# Antibody Fv designs against a Rhizobium DUF982 domain-containing protein

The starting Fv covered a mostly helical surface on a DUF982 domain-containing protein from Rhizobium, where exposed hydrophobic side chains lay among charged ones. The structures and all verdicts on binding here came from computation, not from experiment.

Target sequence: MIIAVPSVVGSEDGSSVSGWLIVLVKRKQSVYTVTSAKDAVDLLFSDWPAHDGTPFIEAMEACEGVGKGTVTNEEAQFAFLAAAMDANVPFEFL

Starting Fv: VH: QVQLQESGPGLVKPSETLSLTCTVSGSSIDWDFWHWVRQPPGKGLEGLGVILLSGKAKYNSALMSRVTISKDNSKSQVSLKMSSLTAADTAVYYCARGESRGIMDVWGQGTTVTVSS VL: DIQMTQSPSSLSASLGDRVTISCSASQGISIYLNWYQQKPDGTVKLLIYYASRLQSGVPSRFSGSGSGTDYTLTISSLQPEDIATYYCQQGYNYPFTFGGGTKLEIK

Modelled complex:
Amino acid sequence: MIIAVPSVVGSEDGSSVSGWLIVLVKRKQSVYTVTSAKDAVDLLFSDWPAHDGTPFIEAMEACEGVGKGTVTNEEAQFAFLAAAMDANVPFEFL
Amino acid sequence: QVQLQESGPGLVKPSETLSLTCTVSGSSIDWDFWHWVRQPPGKGLEGLGVILLSGKAKYNSALMSRVTISKDNSKSQVSLKMSSLTAADTAVYYCARGESRGIMDVWGQGTTVTVSS
Amino acid sequence: DIQMTQSPSSLSASLGDRVTISCSASQGISIYLNWYQQKPDGTVKLLIYYASRLQSGVPSRFSGSGSGTDYTLTISSLQPEDIATYYCQQGYNYPFTFGGGTKLEIK
Repeated sequence: MIIAVPSVVGSEDGSSVSGWLIVLVKRKQSVYTVTSAKDAVDLLFSDWPAHDGTPFIEAMEACEGVGKGTVTNEEAQFAFLAAAMDANVPFEFL
Repeated sequence: QVQLQESGPGLVKPSETLSLTCTVSGSSIDWDFWHWVRQPPGKGLEGLGVILLSGKAKYNSALMSRVTISKDNSKSQVSLKMSSLTAADTAVYYCARGESRGIMDVWGQGTTVTVSS
Repeated sequence: DIQMTQSPSSLSASLGDRVTISCSASQGISIYLNWYQQKPDGTVKLLIYYASRLQSGVPSRFSGSGSGTDYTLTISSLQPEDIATYYCQQGYNYPFTFGGGTKLEIK
């Protein structure tokens, strides 16, 4: 039921950079606004239905790789959305 | 070469609040997980909590009412506060850099905290 | 919370011996099992992550294996600098719990 507050996450520091499209992700009764790879990692860590399987692990690693400069935002979002599809987690682009 | 250095008081009285700081050199801290882990004398390692990329934290459920972990990206510092200390909180306290799946690949040297009257 | 059980709790072995330490989880943890070495001075190092992947800079005499609930750390030929306490730790679900440790001594 908690509505994500977009002004708190990703909207102020530029972490929503080119290559990452803002995506709304529905988890149970909550909607998360995922504006960056950081938002994605926190959601995967905190509120994901499955914690194993290749898509989940690849998403965690890809999104962490953005900060290390080894993965682009576009590649990381692709891996994150693949994990959402694998886990039957609904999403839509904003 | 990333280095982690814990600092804080070595002796603290019961009922007081412990404050520890982990200073990170050789890297910024905003794209890693940061853990606090402790080890009471003669016992094993116990995770206290982890701070996530966003700055939110998760805590060991046994301690969550007494523990606060925060970070300051501009100072490259991670902090631990623990309230209502007892003798059972006497331990070596470590900070550690985390990767995905709980991997703690760089550790500080640890700082000894003794809780005694 | 996932409980991690290590055995033995302590072990004495001769230089050159093959040493095996076991770690068992209270539920399946896939391969998300890490091993750490704590030297007598308190220094802690990551040895192995994801059950079997050797951390950079760790000697090849260390190896790990296992899946599901049962995991093993092996030292193929014990060296003097391997005197330490070894901990397993699961990375499957938070809290990322540790085993009780295995103290390794040289005879």

Residues were numbered sequentially along each chain, without an antibody scheme. Heavy-chain CDR-H1 and CDR-H2 lay against the target helix bearing Lys38, Val41, Asp42 and Phe45, while CDR-H3 reached target Met60 and Glu64. The light chain met the target's His51–Asp52 loop and the edge of Phe45. Each design was built on the incumbent, the best sequence at that point, and compared with it.

## Heavy-chain p.Glu99Asn

With heavy-chain p.Glu99Asn in CDR-H3, predicted affinity rose. Glu99 had formed a salt bridge with target Lys68 but sat close to the like charge of target Glu64. The neutral asparagine only grazed Glu64, so relief of repulsion probably outweighed the lost bridge. This design became the incumbent.

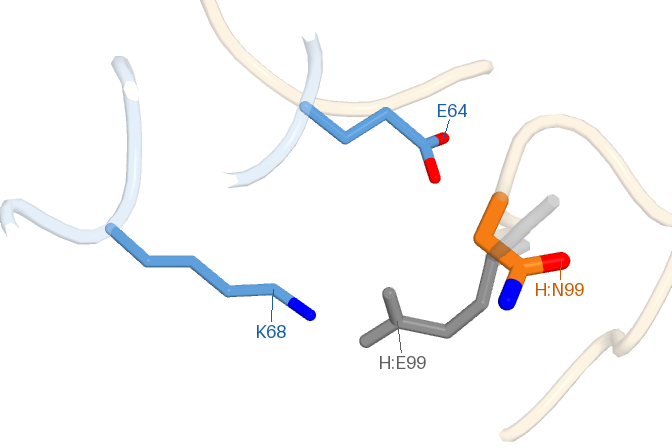
Heavy-chain p.Glu99Asn near target Glu64 and Lys68, with the old side chain gray, the new one orange and target residues blue. Here and below, any dashes link polar atoms that lie close in one sampled model; the text goes by what most predictions agree on, which may be fewer bonds.

## Heavy-chain p.Trp31Tyr

The CDR-H1 swap heavy-chain p.Trp31Tyr was predicted to bind more weakly and was dropped. Tryptophan had covered target Lys38, Val66 and Gly67; tyrosine lost Val66, though it gained a backbone hydrogen bond with target Lys68. Heavy-chain Asp32 formed a salt bridge to Lys68, while heavy-chain Asp30 lost its bridge to Lys38. The smaller ring probably covered this patch less well.

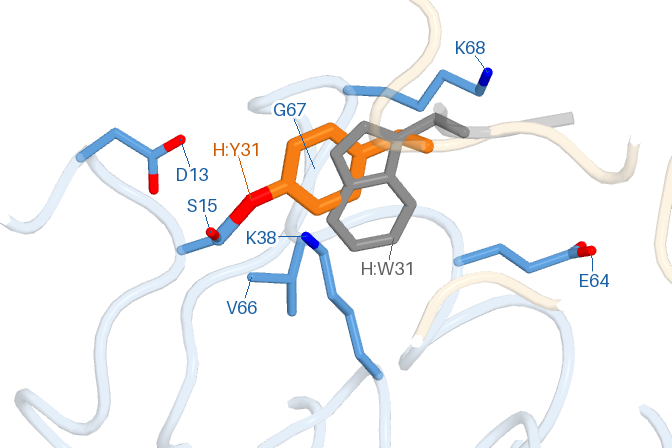
Heavy-chain p.Trp31Tyr with target Lys38, Val66, Gly67 and Lys68.

## Light-chain p.Tyr32Phe and p.Asn93Ser

Light-chain p.Tyr32Phe in CDR-L1 and p.Asn93Ser in CDR-L3 left predicted affinity about level. Phe32 kept contact with target Ile57 and added Asp52, while Ser93 touched target His51 without asparagine's hydrogen bond. Light-chain Tyr92 exchanged its hydrogen bond to Asp52 for contact with His51. Gains and losses may have cancelled, and the incumbent stayed.

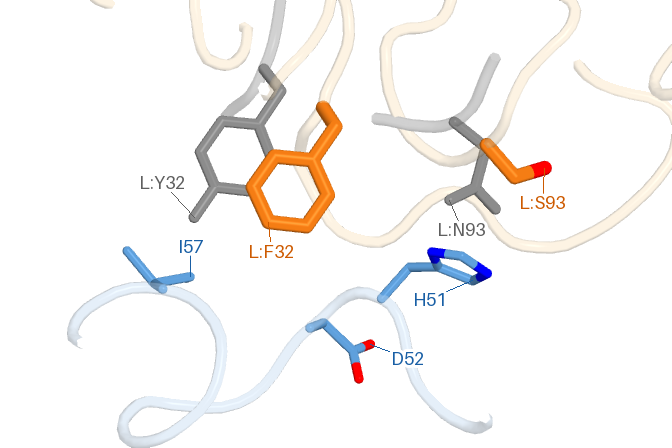
Light-chain p.Tyr32Phe and p.Asn93Ser beside target His51, Asp52 and Ile57.

## Heavy-chain p.Trp31Tyr and p.Arg101Ala

Predicted affinity fell sharply when heavy-chain p.Trp31Tyr was combined with p.Arg101Ala in CDR-H3. Tyr31 again missed target Val66, and the salt bridges shifted as before. Arg101 had only brushed target His51 and Phe56; alanine made no lasting contact. The fall exceeded that for Tyr31 alone, suggesting an added cost from alanine that those faint contacts hardly explained. The pair was discarded.

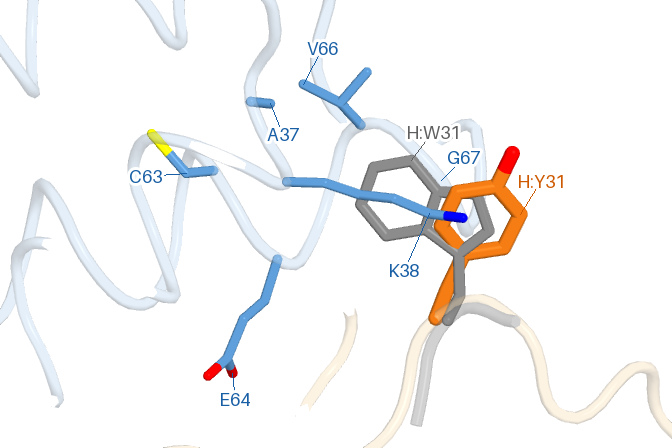
Heavy-chain p.Trp31Tyr with target Lys38, Val66 and Gly67.

## Heavy-chain p.Leu52Ile and p.Leu53Thr

The design carrying heavy-chain p.Leu52Ile and p.Leu53Thr in CDR-H2 was predicted to bind more weakly. Ile52 preserved the contacts with target Asp42 and Phe45. The shorter Thr53 scarcely reached target Lys38 and Val41 and lost the backbone hydrogen bond to Asp42. That was a plausible cause, although neither swap was tested alone. Both leucines stayed.

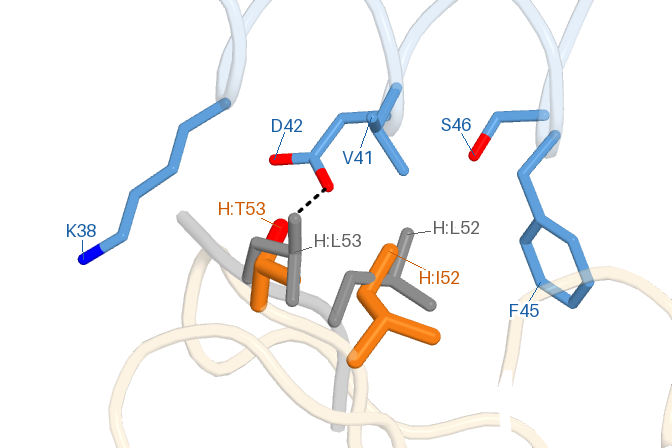
Heavy-chain p.Leu52Ile and p.Leu53Thr against target Lys38, Val41, Asp42 and Phe45.

## Light-chain p.Tyr92Met and p.Tyr94Ala

Light-chain p.Tyr92Met and p.Tyr94Ala, both in CDR-L3, lowered predicted affinity and were not kept. Tyr92 had rested against target Asp52 and hydrogen-bonded to it, whereas methionine merely skimmed target His51. Ala94 still touched target Phe45, with far less surface to offer than tyrosine. Losing either ring could have been responsible.

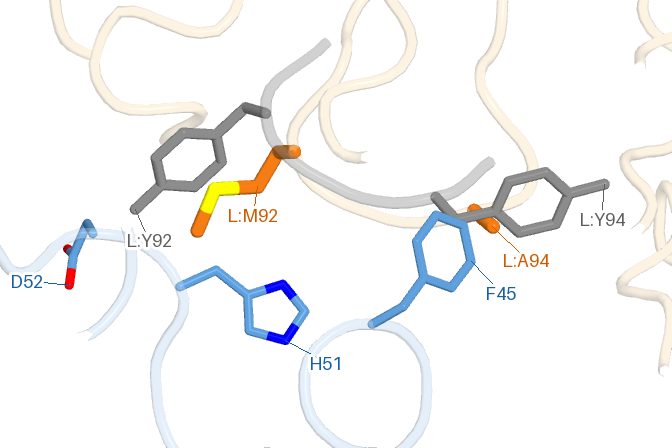
Light-chain p.Tyr92Met and p.Tyr94Ala near target Phe45, His51 and Asp52.

## Heavy-chain p.Ser100Glu and p.Arg101Phe

Heavy-chain p.Ser100Glu and p.Arg101Phe made little difference to predicted affinity. Glu100 retained contact with target Met60 but replaced serine's hydrogen bonds to target Glu64 with a like-charge encounter. Phe101 settled against Met60, and light-chain Tyr32 gained a hydrogen bond to the backbone of target His51. These new contacts may have offset the poorer electrostatics. The incumbent was retained.

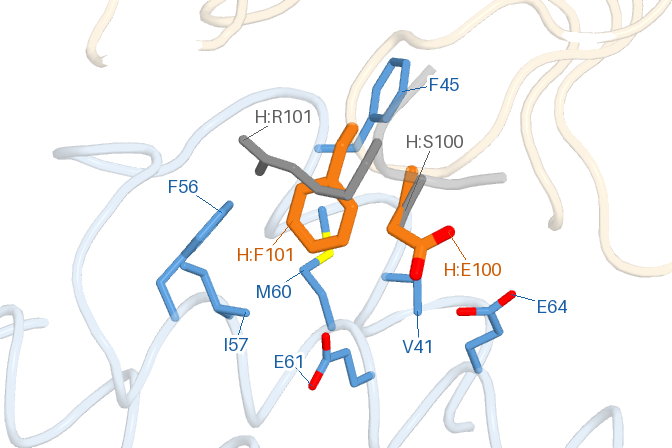
Heavy-chain p.Ser100Glu and p.Arg101Phe with target Phe56, Met60 and Glu64.

## Heavy-chain p.Phe33Leu and p.Leu53Ile

With heavy-chain p.Phe33Leu in CDR-H1 and p.Leu53Ile in CDR-H2, the Fv was predicted to bind much more weakly. Phe33 had spanned target Val41 and Phe45, but leucine reached only Phe45. Ile53 still met target Lys38 and Val41, yet lost the backbone hydrogen bond to Asp42, as threonine had. Thinner hydrophobic coverage and branching near the backbone may both have hurt. Neither swap was carried forward.

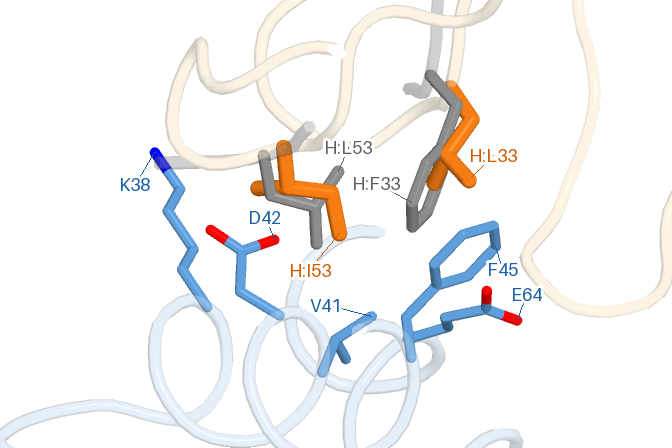
Heavy-chain p.Phe33Leu and p.Leu53Ile facing target Lys38, Val41, Asp42 and Phe45.

## Heavy-chain p.Ser54Thr and light-chain p.Ile31Ser

Heavy-chain p.Ser54Thr in CDR-H2 and light-chain p.Ile31Ser in CDR-L1 raised predicted affinity. Threonine kept serine's backbone and side-chain hydrogen bonds to target Asp42 and, with its extra methyl group, fitted against target Lys38, Asp39 and Asp42. Light-chain position 31 had no stable target contact in either form, although neighbouring Ser30 gained a hydrogen bond to target Asp52. Both swaps entered the incumbent.

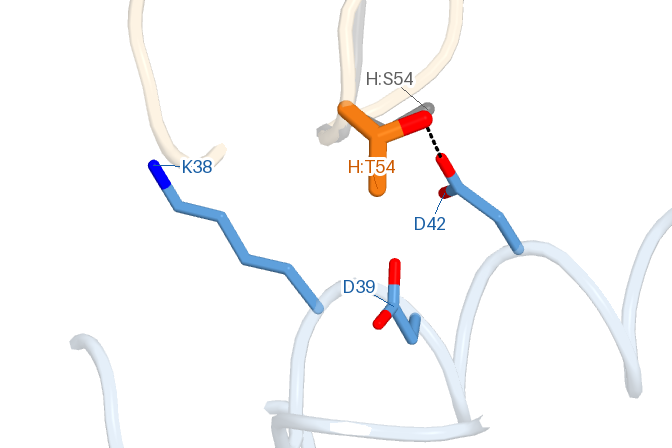
Heavy-chain p.Ser54Thr at target Lys38, Asp39 and Asp42.

## Heavy-chain p.Thr54Ser

The reversal heavy-chain p.Thr54Ser caused a large fall in predicted affinity. Serine kept its side-chain hydrogen bond to target Asp42 but lost the backbone bond and the close fit along the helix. Light-chain Ser30 also let go of target Asp52. Because light-chain Ser31 was still present, this design isolated the value of Thr54, which was kept.

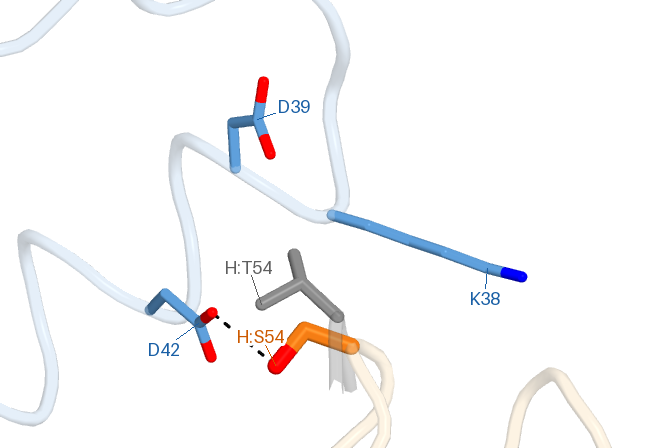
Heavy-chain p.Thr54Ser at target Lys38, Asp39 and Asp42.

## Heavy-chain p.Trp31Leu

Predicted affinity fell with heavy-chain p.Trp31Leu. Leucine touched only target Gly67, giving up Lys38 and Val66, and some light-chain contacts with the target's His51–Asp52 loop disappeared. Together with the tyrosine result, this suggested that the patch needed the breadth of an indole ring. Trp31 remained.

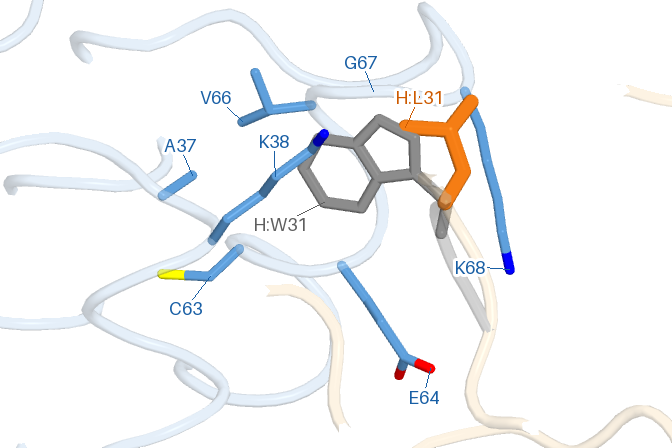
Heavy-chain p.Trp31Leu with target Lys38, Val66 and Gly67.

## Heavy-chain p.Lys58Asn

Heavy-chain p.Lys58Asn in CDR-H2 left predicted affinity essentially unchanged and was not adopted. Lysine had leaned on target Ser46; asparagine hydrogen-bonded to it and touched target Phe45. Heavy-chain Asp30 meanwhile lost its backbone hydrogen bond to target Lys38. The new polar contact apparently brought no net benefit.

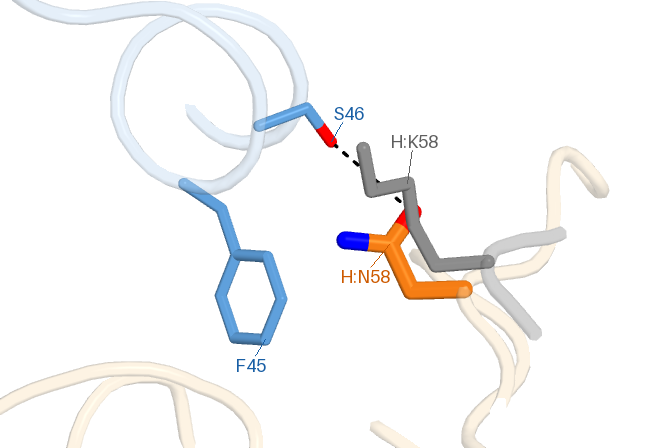
Heavy-chain p.Lys58Asn beside target Phe45 and Ser46.

## Heavy-chain p.Ser100Ile

The Fv bearing heavy-chain p.Ser100Ile was predicted to bind more weakly, so serine stayed. Isoleucine kept target Met60 and added Val41, but the hydrogen bonds to target Glu64 vanished. The extra hydrophobic contact probably failed to repay them. Glu100 had lost the same bonds without a net penalty, but it had come with Phe101.

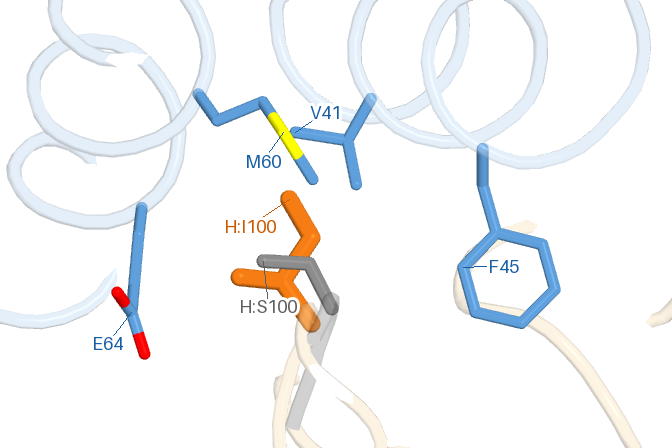
Heavy-chain p.Ser100Ile among target Val41, Met60 and Glu64.

## Heavy-chain p.Leu52Phe

Heavy-chain p.Leu52Phe reduced predicted affinity and was set aside. The ring met target Asp42 and Phe45 just as leucine had, so its own contacts did not explain the result. Elsewhere, heavy-chain Lys58 gained contacts with Phe45, while hydrogen bonds from heavy-chain Asp30 to target Lys38 and light-chain Ser30 to target Asp52 were lost. The added bulk may have shifted the Fv.

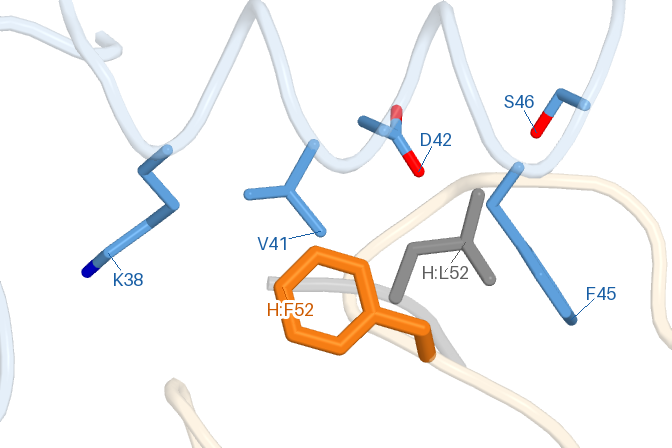
Heavy-chain p.Leu52Phe against target Asp42 and Phe45.

## Heavy-chain p.Lys58Met

With heavy-chain p.Lys58Met, the Fv was predicted to bind more tightly. Methionine kept lysine's contact with target Ser46 and also lay against Phe45. Asparagine had reached both without a gain, so a long, nonpolar side chain probably suited the edge of this aromatic ring better than a polar one. The design became the incumbent.

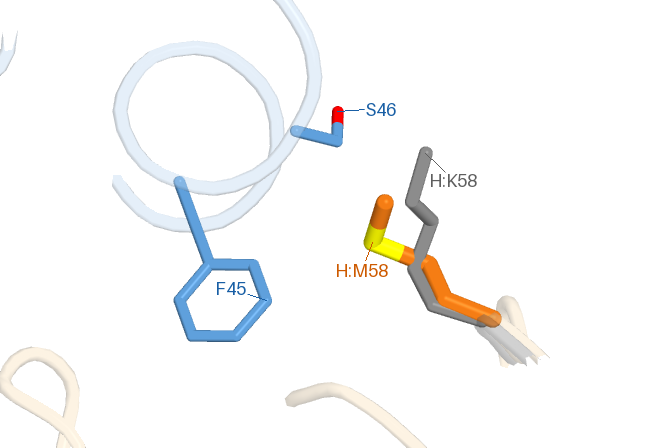
Heavy-chain p.Lys58Met beside target Phe45 and Ser46.

## Heavy-chain p.Arg101Lys

Predicted affinity held steady with heavy-chain p.Arg101Lys. Arginine had no persistent target contact in the incumbent, whereas lysine formed a salt bridge with target Glu61. Such bridges often yield little when exposed, because both charges are already well hydrated. Arg101 was retained.

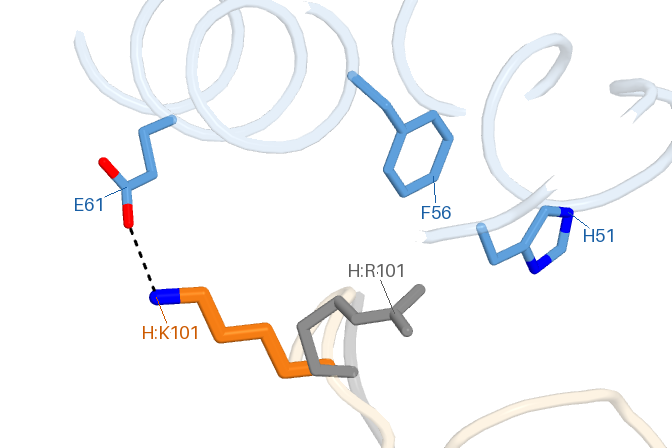
Heavy-chain p.Arg101Lys near target His51, Phe56 and Glu61.

## Light-chain p.Tyr92Phe

Light-chain p.Tyr92Phe was predicted to bind about as well as the incumbent and did not replace it. Phenylalanine stayed against target Asp52 but lost the hydrogen bond to it, along with tyrosine's contacts to target His51. The hydroxyl therefore seemed dispensable when the ring was preserved.

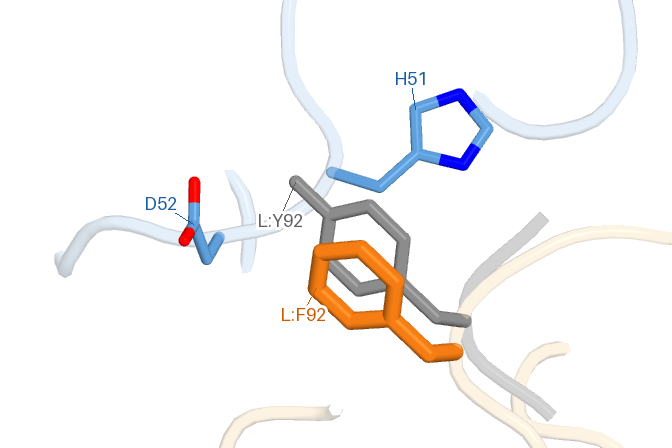
Light-chain p.Tyr92Phe at target His51 and Asp52.

## The resulting Fv

The best design carried heavy-chain p.Glu99Asn, p.Ser54Thr and p.Lys58Met with light-chain p.Ile31Ser. It was predicted to bind far more tightly than the starting Fv, and its interface was modelled with confidence.

Final Fv: VH: QVQLQESGPGLVKPSETLSLTCTVSGSSIDWDFWHWVRQPPGKGLEGLGVILLTGKAMYNSALMSRVTISKDNSKSQVSLKMSSLTAADTAVYYCARGNSRGIMDVWGQGTTVTVSS VL: DIQMTQSPSSLSASLGDRVTISCSASQGISSYLNWYQQKPDGTVKLLIYYASRLQSGVPSRFSGSGSGTDYTLTISSLQPEDIATYYCQQGYNYPFTFGGGTKLEIK

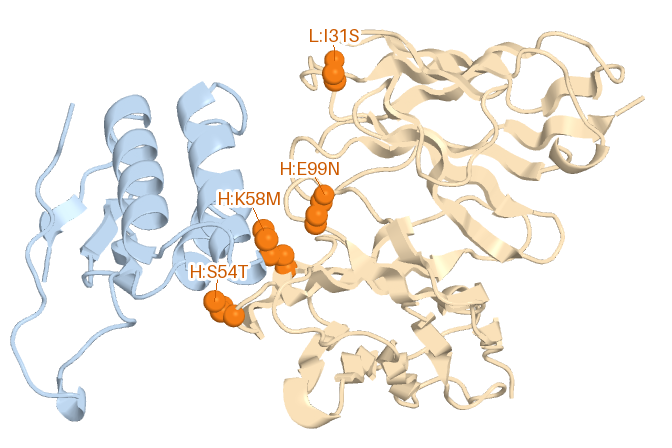
The final complex, with the target pale blue, the Fv pale orange and side chains that differ from the start shown as orange spheres.

## What this target wanted from a binder

The predictions favored hydrophobic and aromatic cover around target Phe45, supplied by heavy-chain Phe33, Val50, Leu52 and Met58 and light-chain Tyr94 and Phe96. Along the same helix, they favored heavy-chain Thr54, which combined hydrogen bonding to target Asp42 with a close fit, and heavy-chain Trp31, broad enough to stretch from target Lys38 to Val66. Heavy-chain Leu53 belonged with these, although it was only replaced in paired swaps.

Near target Glu64, the preferred heavy-chain residues were neutral and polar: Asn99 and the hydrogen-bonding Ser100. Heavy-chain position 101 tolerated lysine, and phenylalanine in a paired swap. Light-chain position 92 accepted either tyrosine or phenylalanine against target Asp52.

In the heavy chain, the predictions argued against glutamate at 99, smaller residues at 31, serine at 54, phenylalanine at 52 and isoleucine at 100. Less certainly, they disfavored β-branched residues at heavy-chain 53, alanine at heavy-chain 101 and removal of the rings at heavy-chain 33 or light-chain 92 and 94. An extra hydrogen bond or salt bridge was not in itself enough to raise predicted affinity.